Mutating a minibinder against a phasin family protein

The target is a phasin family protein from Rhodospirillales, with the sequence: MRDDYKHPGVAATKDDSIGSDRRLHARGSALAASSSAGAAFCATDKDLAALNTRVLQTELMVAALSCGQRQQYNTFVTTHQRMLVNQGQALQALFNRAHGAQGANRMNAFVTKLANDASQQVRSRDDYCQFMSGLFDEAMATSPEHFSQLVNKPWIVSRHGYRSCVVEASRHQPN

The starting design is a 70-residue minibinder: DKLSRLTPAQEDELYDLLYQPLQVIKDNNGDPDDEEAQAEIARLKGKVKALLKKHAGMTDAEIFAHFMIV

The predicted pose of the binder on its target:
């Protein structure tokens, strides 16, 4: 059962979509696509920072493993250790708030799905390692006070599927 | 920094253990719900945690922050 990106026209990315019955990457709970647990749940700005940071970190770790960029990853996590600890705690708090006693399990499934999705990009792009090397350079050059700009890139935000509370409020027309 | 407490051999083992879950998923066509694959991934993550606790003195929070392992 190969996840063949060579399938005609409909790239495995769409068929491996985060949202639908194709929740193979988060099948245990369908967390990534239905990360909005119920209609009332949305991500605050602090939640989004934690989610976006985890996406970036997962992408960098997969690149370290797949492209031989271990020293870049070690330097990144050491340089940003305080921020990564803080954002990891914020991520745990998000999942505990959203899922209660299942928070740790749901967070683990979420991180596993992020890693699986990132590893699929390794196979789908000829320039993956060069692109990720540039991302490492940017991450290492970014000061802690500007890190949010790095992780707010649209392609990073799209990886986790959570919606901001501002967007969700507009969608539901809260007044 | 706690990662610097690892010897080169321990760092090699760390990254080998970090790589193996990706290989398990790849060998299972990216199906994260397969019970055998999930059990193997959990076992490998446990080895990473044990290595980092024993040789780098890292806490669970630090391990999660660095390597996304709960």
């Amino acid at each position: 059962m190969r996840d063949d990106y060579k399938h005609p026209g409909v790239a495995a990315t769409k068929d491996d979509s985060i949202g639908s019955d194709r929740r193979l990457h988060a099948r245990g709970s369908a967390l990534a696509a239905s990360s909005s647990a119920g209609a009332a749940f949305c991500a605050t700005d602090k939640d989004l920072a934690a989610l976006n940071t985890r996406v970036l970190q997962t992408e960098l770790m997969v690149a370290a493993l797949s492209c031989g960029q271990r020293q870049q990853y070690n330097t990144f996590v050491t340089t940003h250790q305080r921020m990564l600890v803080n954002q990891g705690q914020a991520l745990q708090a998000l999942f505990n708030r959203a899922h209660g006693a299942q928070g740790a399990n749901r967070m683990n499934a979420f991180v596993t799905k992020l890693a699986n999705d990132a590893s699929q990009q390794v196979r789908s792009r000829d320039d993956y390692c060069q692109f990720m090397s540039g991302l490492f350079d940017e991450a290492m050059a970014t000061s802690p006070e500007h890190f949010s700009q790095l992780v707010n890139k649209p392609w990073i935000v799209s990886r986790h599927g959570y919606r901001s509370c501002v967007v969700e409020a507009s969608r539901h027309q809260p007044n | 920094d706690k990662l610097s407490r690892l010897t080169p051999a321990q760092e090699d083992e760390l990254y080998d253990l970090l790589y193996q879950p990706l290989q398990v998923i790849k060998d299972n066509n990216g199906d994260p719900d397969d019970e055998e694959a999930q059990a193997e991934i959990a076992r490998l993550k446990g080895k990473v945690k044990a290595l980092l606790k024993k040789h780098a003195g890292m806490t669970d929070a630090e391990i999660f922050a660095h390597f996304m392992i709960v």

The structures and effects described here are all computed predictions, and none has been checked by experiment.

Round 1 combines Y19F and L22E, and the pair underperforms the starting design in silico. Binder Tyr19 and Leu22, both in the first helix, originally lie against target Leu65, with Leu22 also reaching target Ala115. The binder moves, and Phe19 covers both of these plus target Val62, while Glu22 meets target Thr112 and Asn116. A carboxylate is probably a poor substitute for leucine beside a nonpolar patch, although the two mutations cannot be judged separately.

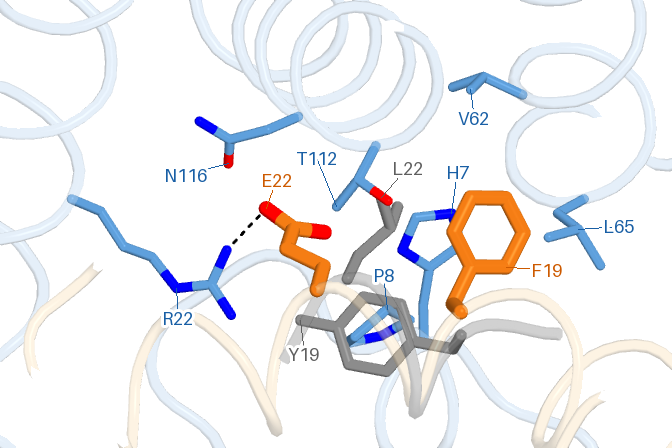
Y19F and L22E near target Val62, Leu65, Thr112 and Asn116, with the old binder laid onto the new pose; old side chains are gray, new ones orange and target residues blue. Only one of the repeated predictions is pictured each time, with dashes for its possible hydrogen bonds; the discussion ignores those that don't recur across predictions.

Round 2 makes L22H alone, which is expected to reduce affinity. Binder His22 gives up the contacts with target Leu65 and Ala115 and forms a hydrogen bond to target Asn116. The likely lesson is that an exposed hydrogen bond, which competes with water, does not repay the loss of hydrophobic packing.

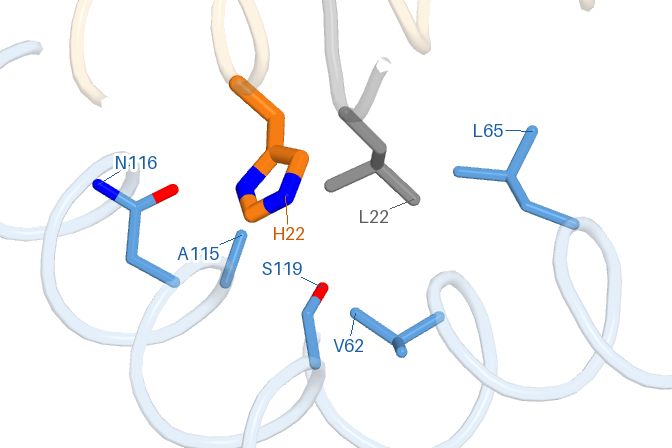
L22H with target Leu65, Ala115 and Asn116.

In round 3, F64S and F67M together lower the predicted affinity. Binder Phe64, in the third helix, spans target Arg54, Gly88, Gln92 and Met107, whereas serine only grazes the arginine. In the binder's terminal loop, Phe67 rests against target Tyr73, which methionine scarcely reaches. Two broad aromatic surfaces disappear at once, and either loss could account for the result.

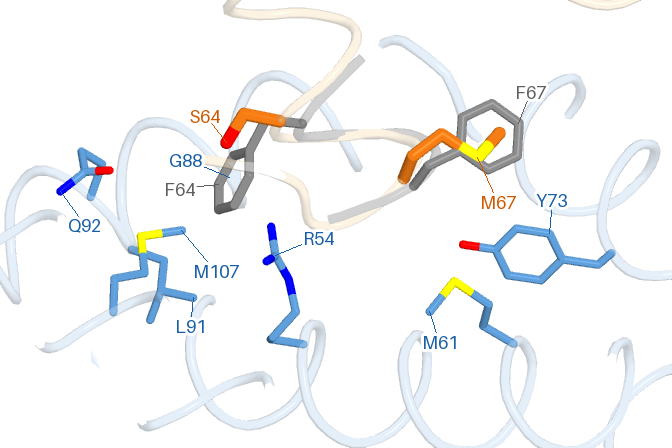
F64S and F67M with target Arg54, Tyr73, Gly88, Gln92 and Met107.

Round 4 changes just one of those rings with F67L, and this variant also underperforms in silico. Binder Leu67 makes only glancing contact with target Tyr73 and its neighbors, and binder Ala65 loses touch with target Leu84. Leucine is hydrophobic too, so the site appears to need the size and flat shape of phenylalanine.

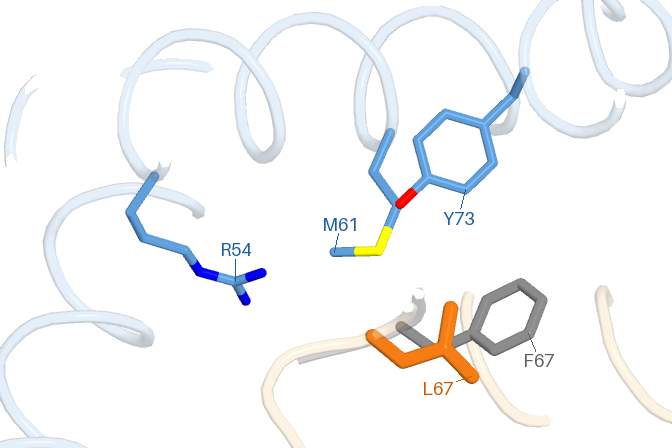
F67L with target Arg54, Met61 and Tyr73.

Round 5 introduces Y15Q, with an expected reduction in affinity. From the first helix, binder Tyr15 lies across target Leu65, Arg70 and Asn74 and hydrogen-bonds to the last of these. Glutamine keeps the leucine contact and bonds to the arginine instead. Two nearby links also vanish: the hydrogen bond from binder Glu11 to target Asn74 and the salt bridge from binder Asp12 to target Arg70. The ring may therefore help organize this polar cluster.

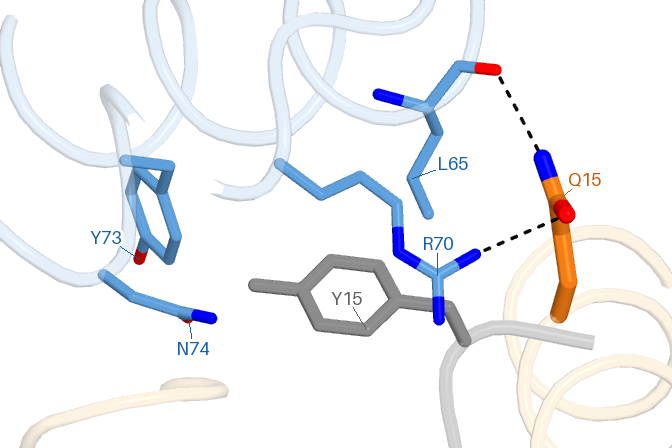
Y15Q with target Leu65, Arg70 and Asn74.

Round 6 pairs D1N with P32E, and the result outperforms the starting design in silico. At the binder's N-terminus, asparagine contacts target Thr78 just as aspartate does. In the loop after the first helix, binder Pro32 has no lasting partner, but the longer, polar Glu32 hydrogen-bonds to target Asn116. That bond is a plausible contributor, though neither mutation is tested alone. Both are carried forward in the running best.

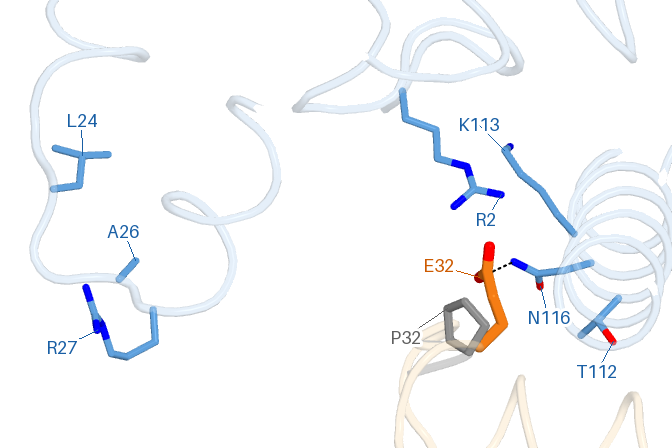
P32E with target Thr112, Lys113 and Asn116.

E11S and A65Y, the mutations of round 7, are expected to reduce affinity sharply. Binder Glu11 hydrogen-bonds to target Gln71 and Asn74, and the shorter serine holds neither. Binder Ala65, in the third helix, sits against target Leu84 and Val85. Tyrosine retains the valine contact and the backbone hydrogen bond to target Gln57, but loses the leucine, and the binder is displaced. Both lost polar bonds and crowding by the ring are possible causes.

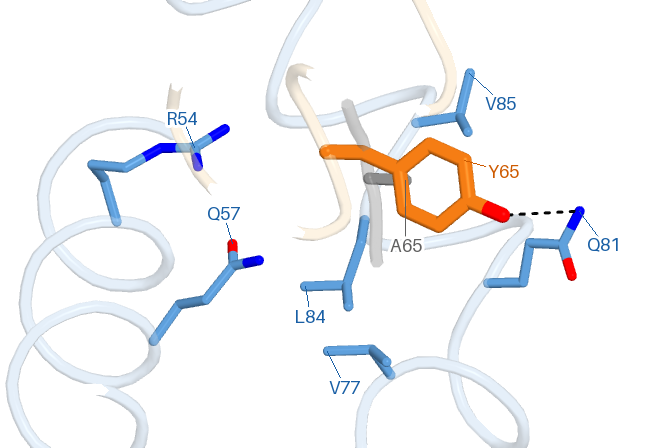
A65Y with target Gln57, Leu84 and Val85.

Round 8 brings E11H and K26Q, which together underperform the running best in silico. Binder His11 only brushes target Arg70 and Asn74, without reproducing the hydrogen bonds of glutamate. Farther along the helix, binder Lys26 makes faint contact with target Arg123, while the uncharged glutamine settles against it and gains a backbone hydrogen bond. That looks favorable locally, but the binder repositions and its Leu22 leaves target Ala115, so the losses presumably outweigh the gain.

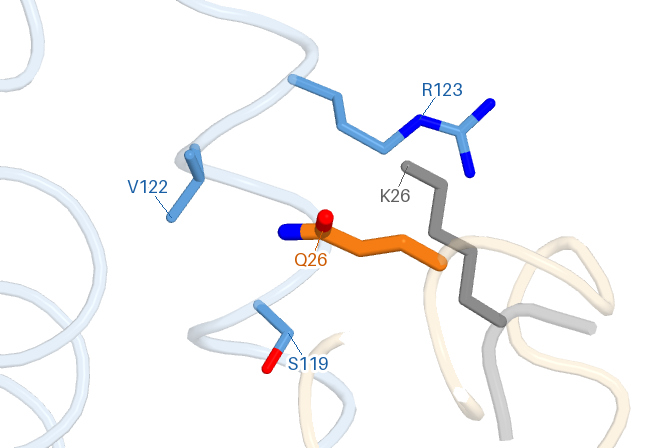
K26Q with target Ser119, Val122 and Arg123.

In round 9, M68W causes a large drop in predicted affinity. Binder Met68, in the terminal loop, nestles among target Arg54, Gln57, Thr58, Met61 and Val111. Tryptophan achieves only marginal contact there, and the binding geometry changes. The rigid double ring seems too bulky for the space, so a larger hydrophobic side chain ends up making less contact.

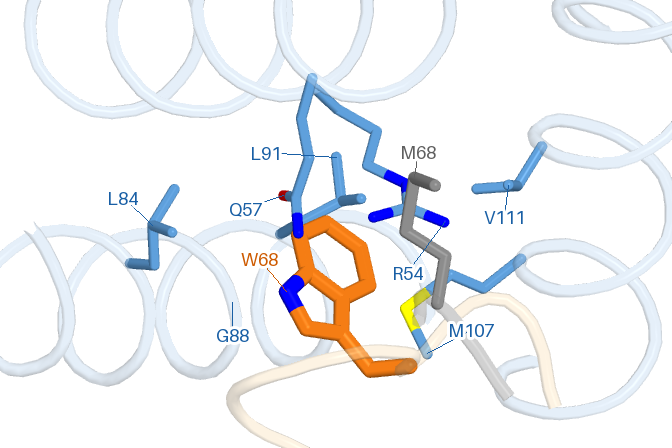
M68W with target Arg54, Gln57 and Val111.

Round 10 makes L22N, and the design underperforms by a wide margin in silico. In the running best, binder Leu22 leans on target Ala115. Asparagine merely skims that residue and target Asn116 and Ser119, and binder Glu11 and Tyr15 lose interactions with target Asn74. As with glutamate and histidine, a polar group apparently cannot stand in for leucine here.

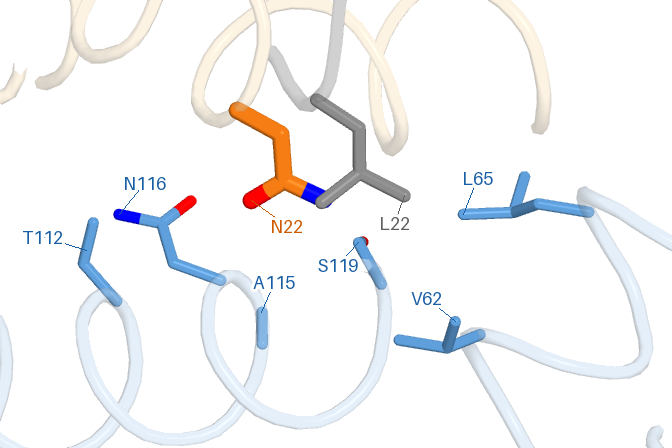
L22N with target Ala115, Asn116 and Ser119.

Round 11 tries Y19W, which leaves predicted affinity essentially unchanged. Binder Trp19 rests on target Leu65 just as tyrosine does, and the extra ring finds no additional partner. The position seems to have room for either aromatic residue. The running best keeps Tyr19.

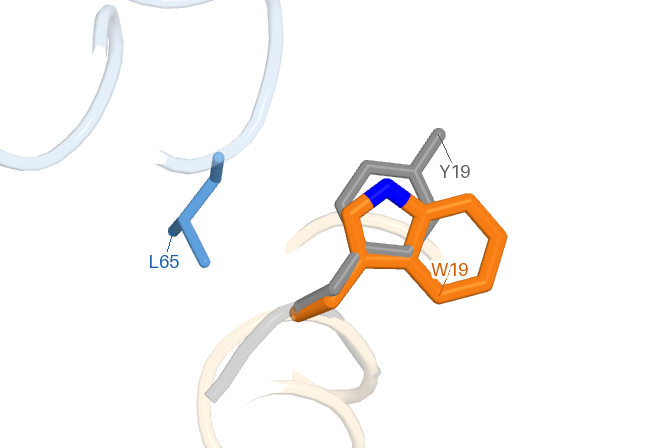
Y19W with target Leu65.

Round 12 alters the loop after the binder's first helix with G30T and E32Q, a combination expected to reduce affinity. Threonine loses the light contact that binder Gly30 has with target Asn116. Binder Gln32 gives up the hydrogen bond to that same residue and only grazes target His25 and Ala109, as the binder adopts a different placement. Replacing flexible glycine with a branched residue may reshape the loop, but the lost charge could matter too.

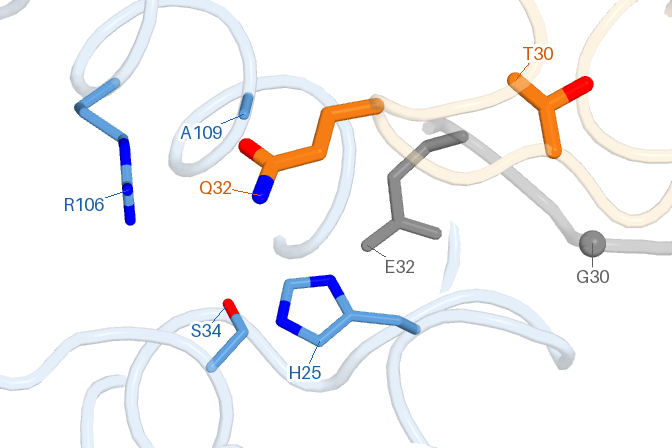
G30T and E32Q, with the old binder laid onto the new pose, near target His25 and Ala109.

With E32N and M68E in round 13, the design falls far behind the running best in silico. The shorter binder Asn32 no longer bonds to target Asn116. Binder Glu68 forms a salt bridge with target Arg54 and still touches target Val111, but abandons target Gln57, Thr58 and Met61. Whichever mutation does more harm, the new charge pair is not enough to offset the losses.

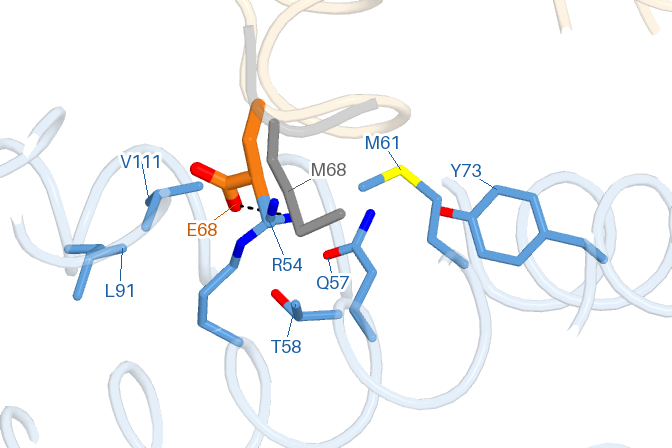
M68E with target Arg54, Gln57, Thr58, Met61 and Val111.

Round 14 combines L3H and E62L, and the variant underperforms severely in silico. In the running best, binder Leu3 lies against target Asn74 and Thr78 from the N-terminal loop, and binder Glu62 hydrogen-bonds to target Gln81 from the third helix. Leucine cannot make that bond, and histidine is more polar than the residue it replaces. No reliable bound arrangement is predicted, however, so there are no new contacts to explain the decline.

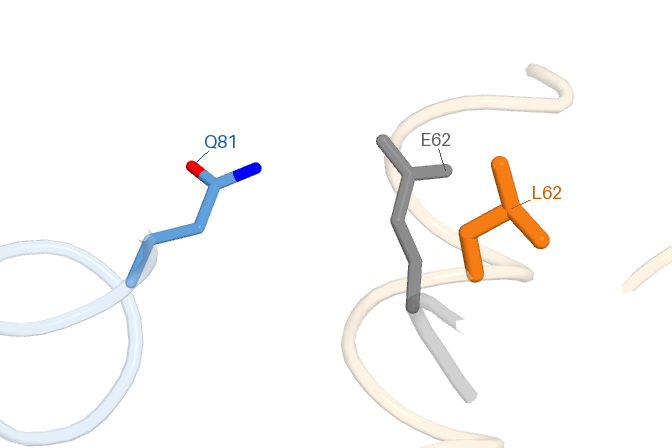
E62L with target Gln81.

Round 15 introduces M68P, which is expected to enhance affinity greatly. Binder Pro68 keeps methionine's contacts with target Arg54, Gln57, Thr58 and Met61, giving up target Val111. The binder reseats so that its Leu18, Leu22 and Ile25 gain contact with target Met61, Leu65 and Thr112, respectively. Some interactions are lost, including the hydrogen bond from binder Glu32 to target Asn116. Proline is compact and nonpolar and restricts the backbone, so it may hold the terminal loop in a shape that lets the first helix fit better. M68P joins the running best.

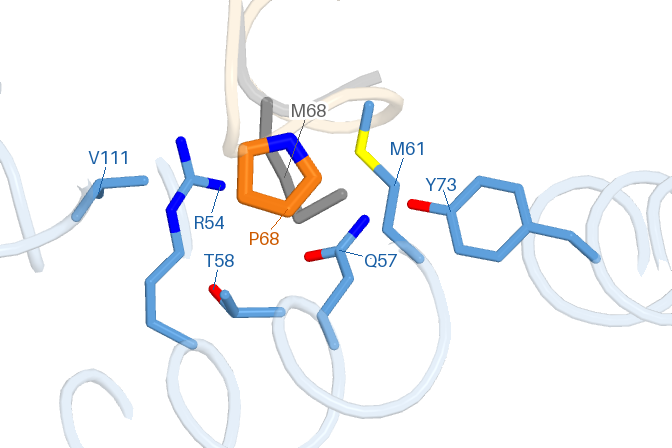
M68P with target Arg54, Gln57, Thr58, Met61 and Val111.

In round 16, D27V and P68Q are expected to reduce affinity substantially. Neither aspartate nor valine at binder position 27 engages the target consistently. Binder Gln68 hydrogen-bonds to target Thr58 but loses target Gln57 and Met61. The binder moves, taking its Leu18 off target Met61 and bringing its Lys26 near the like charge of target Arg123. This fits a preference for a compact, nonpolar residue at position 68, although valine could also disturb the first helix.

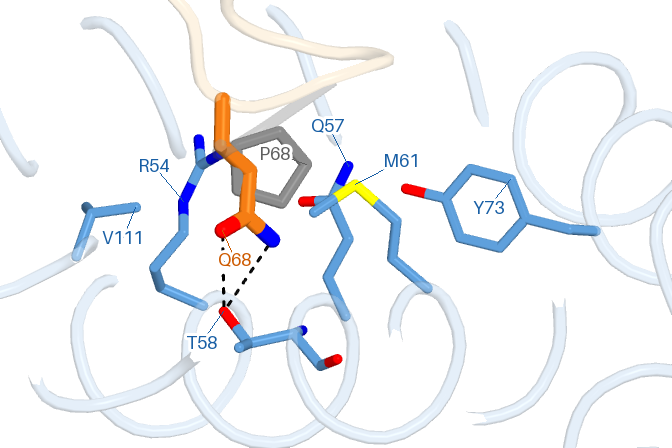
P68Q with target Arg54, Gln57, Thr58 and Met61.

Round 17 makes N29I, which underperforms markedly in silico. Binder Asn29, in the loop after the first helix, has only slight contact with target Asn116. Isoleucine sits more closely against it, while the distant binder Ile69 loses target Ala115. These contacts do not readily explain so large a decline. One possibility is that the turn needs a backbone conformation that asparagine adopts more easily than isoleucine.

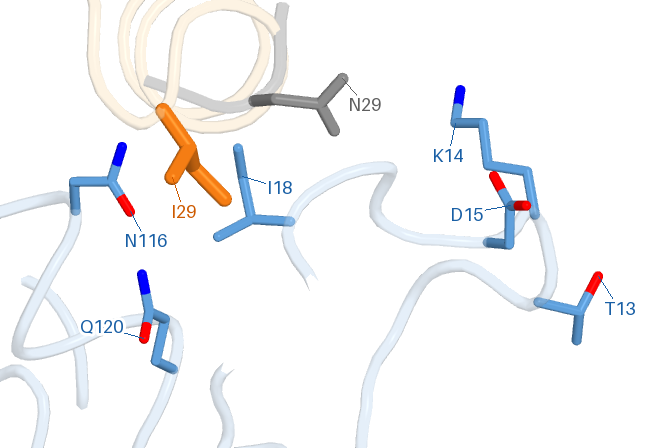
N29I with target Asn116 and Gln120.

Round 18 pairs L18E with G30V, and predicted affinity falls steeply. Binder position 18 trades its hydrophobic contact with target Met61 for a salt bridge to target Arg70. Binder Val30 gains a backbone hydrogen bond to target Asn116, which glycine only brushes. As the binder rearranges, its Asp12 loses the salt bridge to target Arg70, and its Glu11 and Tyr15 lose their hydrogen bonds to target Asn74. Glu18 may be competing with an established network, though the loop mutation could share the blame.

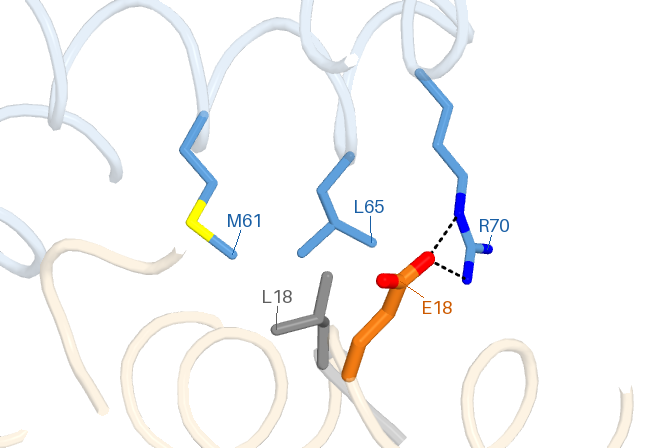
L18E with target Met61, Leu65 and Arg70.

The best design overall comes from round 15. It carries D1N, P32E and M68P and far outperforms the starting design in silico, with a confidently predicted interface. Its sequence is: NKLSRLTPAQEDELYDLLYQPLQVIKDNNGDEDDEEAQAEIARLKGKVKALLKKHAGMTDAEIFAHFPIV

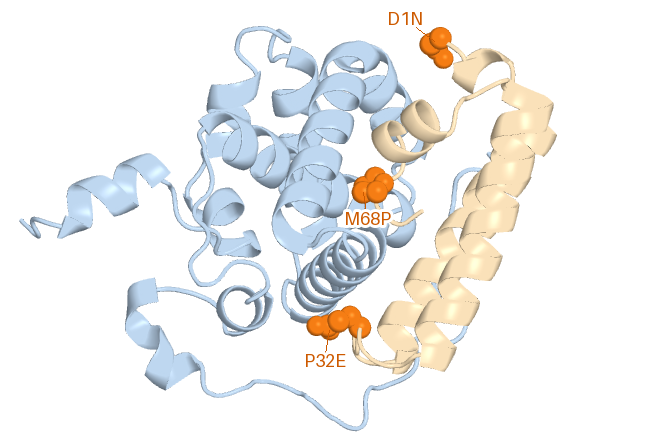
The final complex, with the target in pale blue, the binder in pale orange and side chains that differ from the start as orange spheres.

Against this target, the predictions favor a binder whose first helix presents hydrophobic side chains to target Met61 and Leu65: leucine at positions 18 and 22, and an aromatic residue at 19, where tyrosine and tryptophan do about equally well. Beside that patch, they favor binder Tyr15, Glu11 and Asp12 as a network engaging target Arg70, Gln71 and Asn74.

Near the binder's C-terminus, the preferred arrangement places Phe64 between target Arg54 and Met107, the small Ala65 against target Leu84 and Val85, and Phe67 against target Tyr73. Backbone hydrogen bonds from binder Ala65 and His66 to target Gln57 accompany this packing. The clearest gain comes from proline at binder position 68, beside target Thr58 and Met61.

The predictions discourage bulky or polar residues at binder position 68, polar residues at 22, and replacing the aromatic rings at 15 and 67. Branched replacements for binder Asn29 or Gly30 also look risky, although the evidence for Gly30 comes only from paired mutations. Above all, they favor preserving hydrophobic contact over exchanging it for a new hydrogen bond or salt bridge.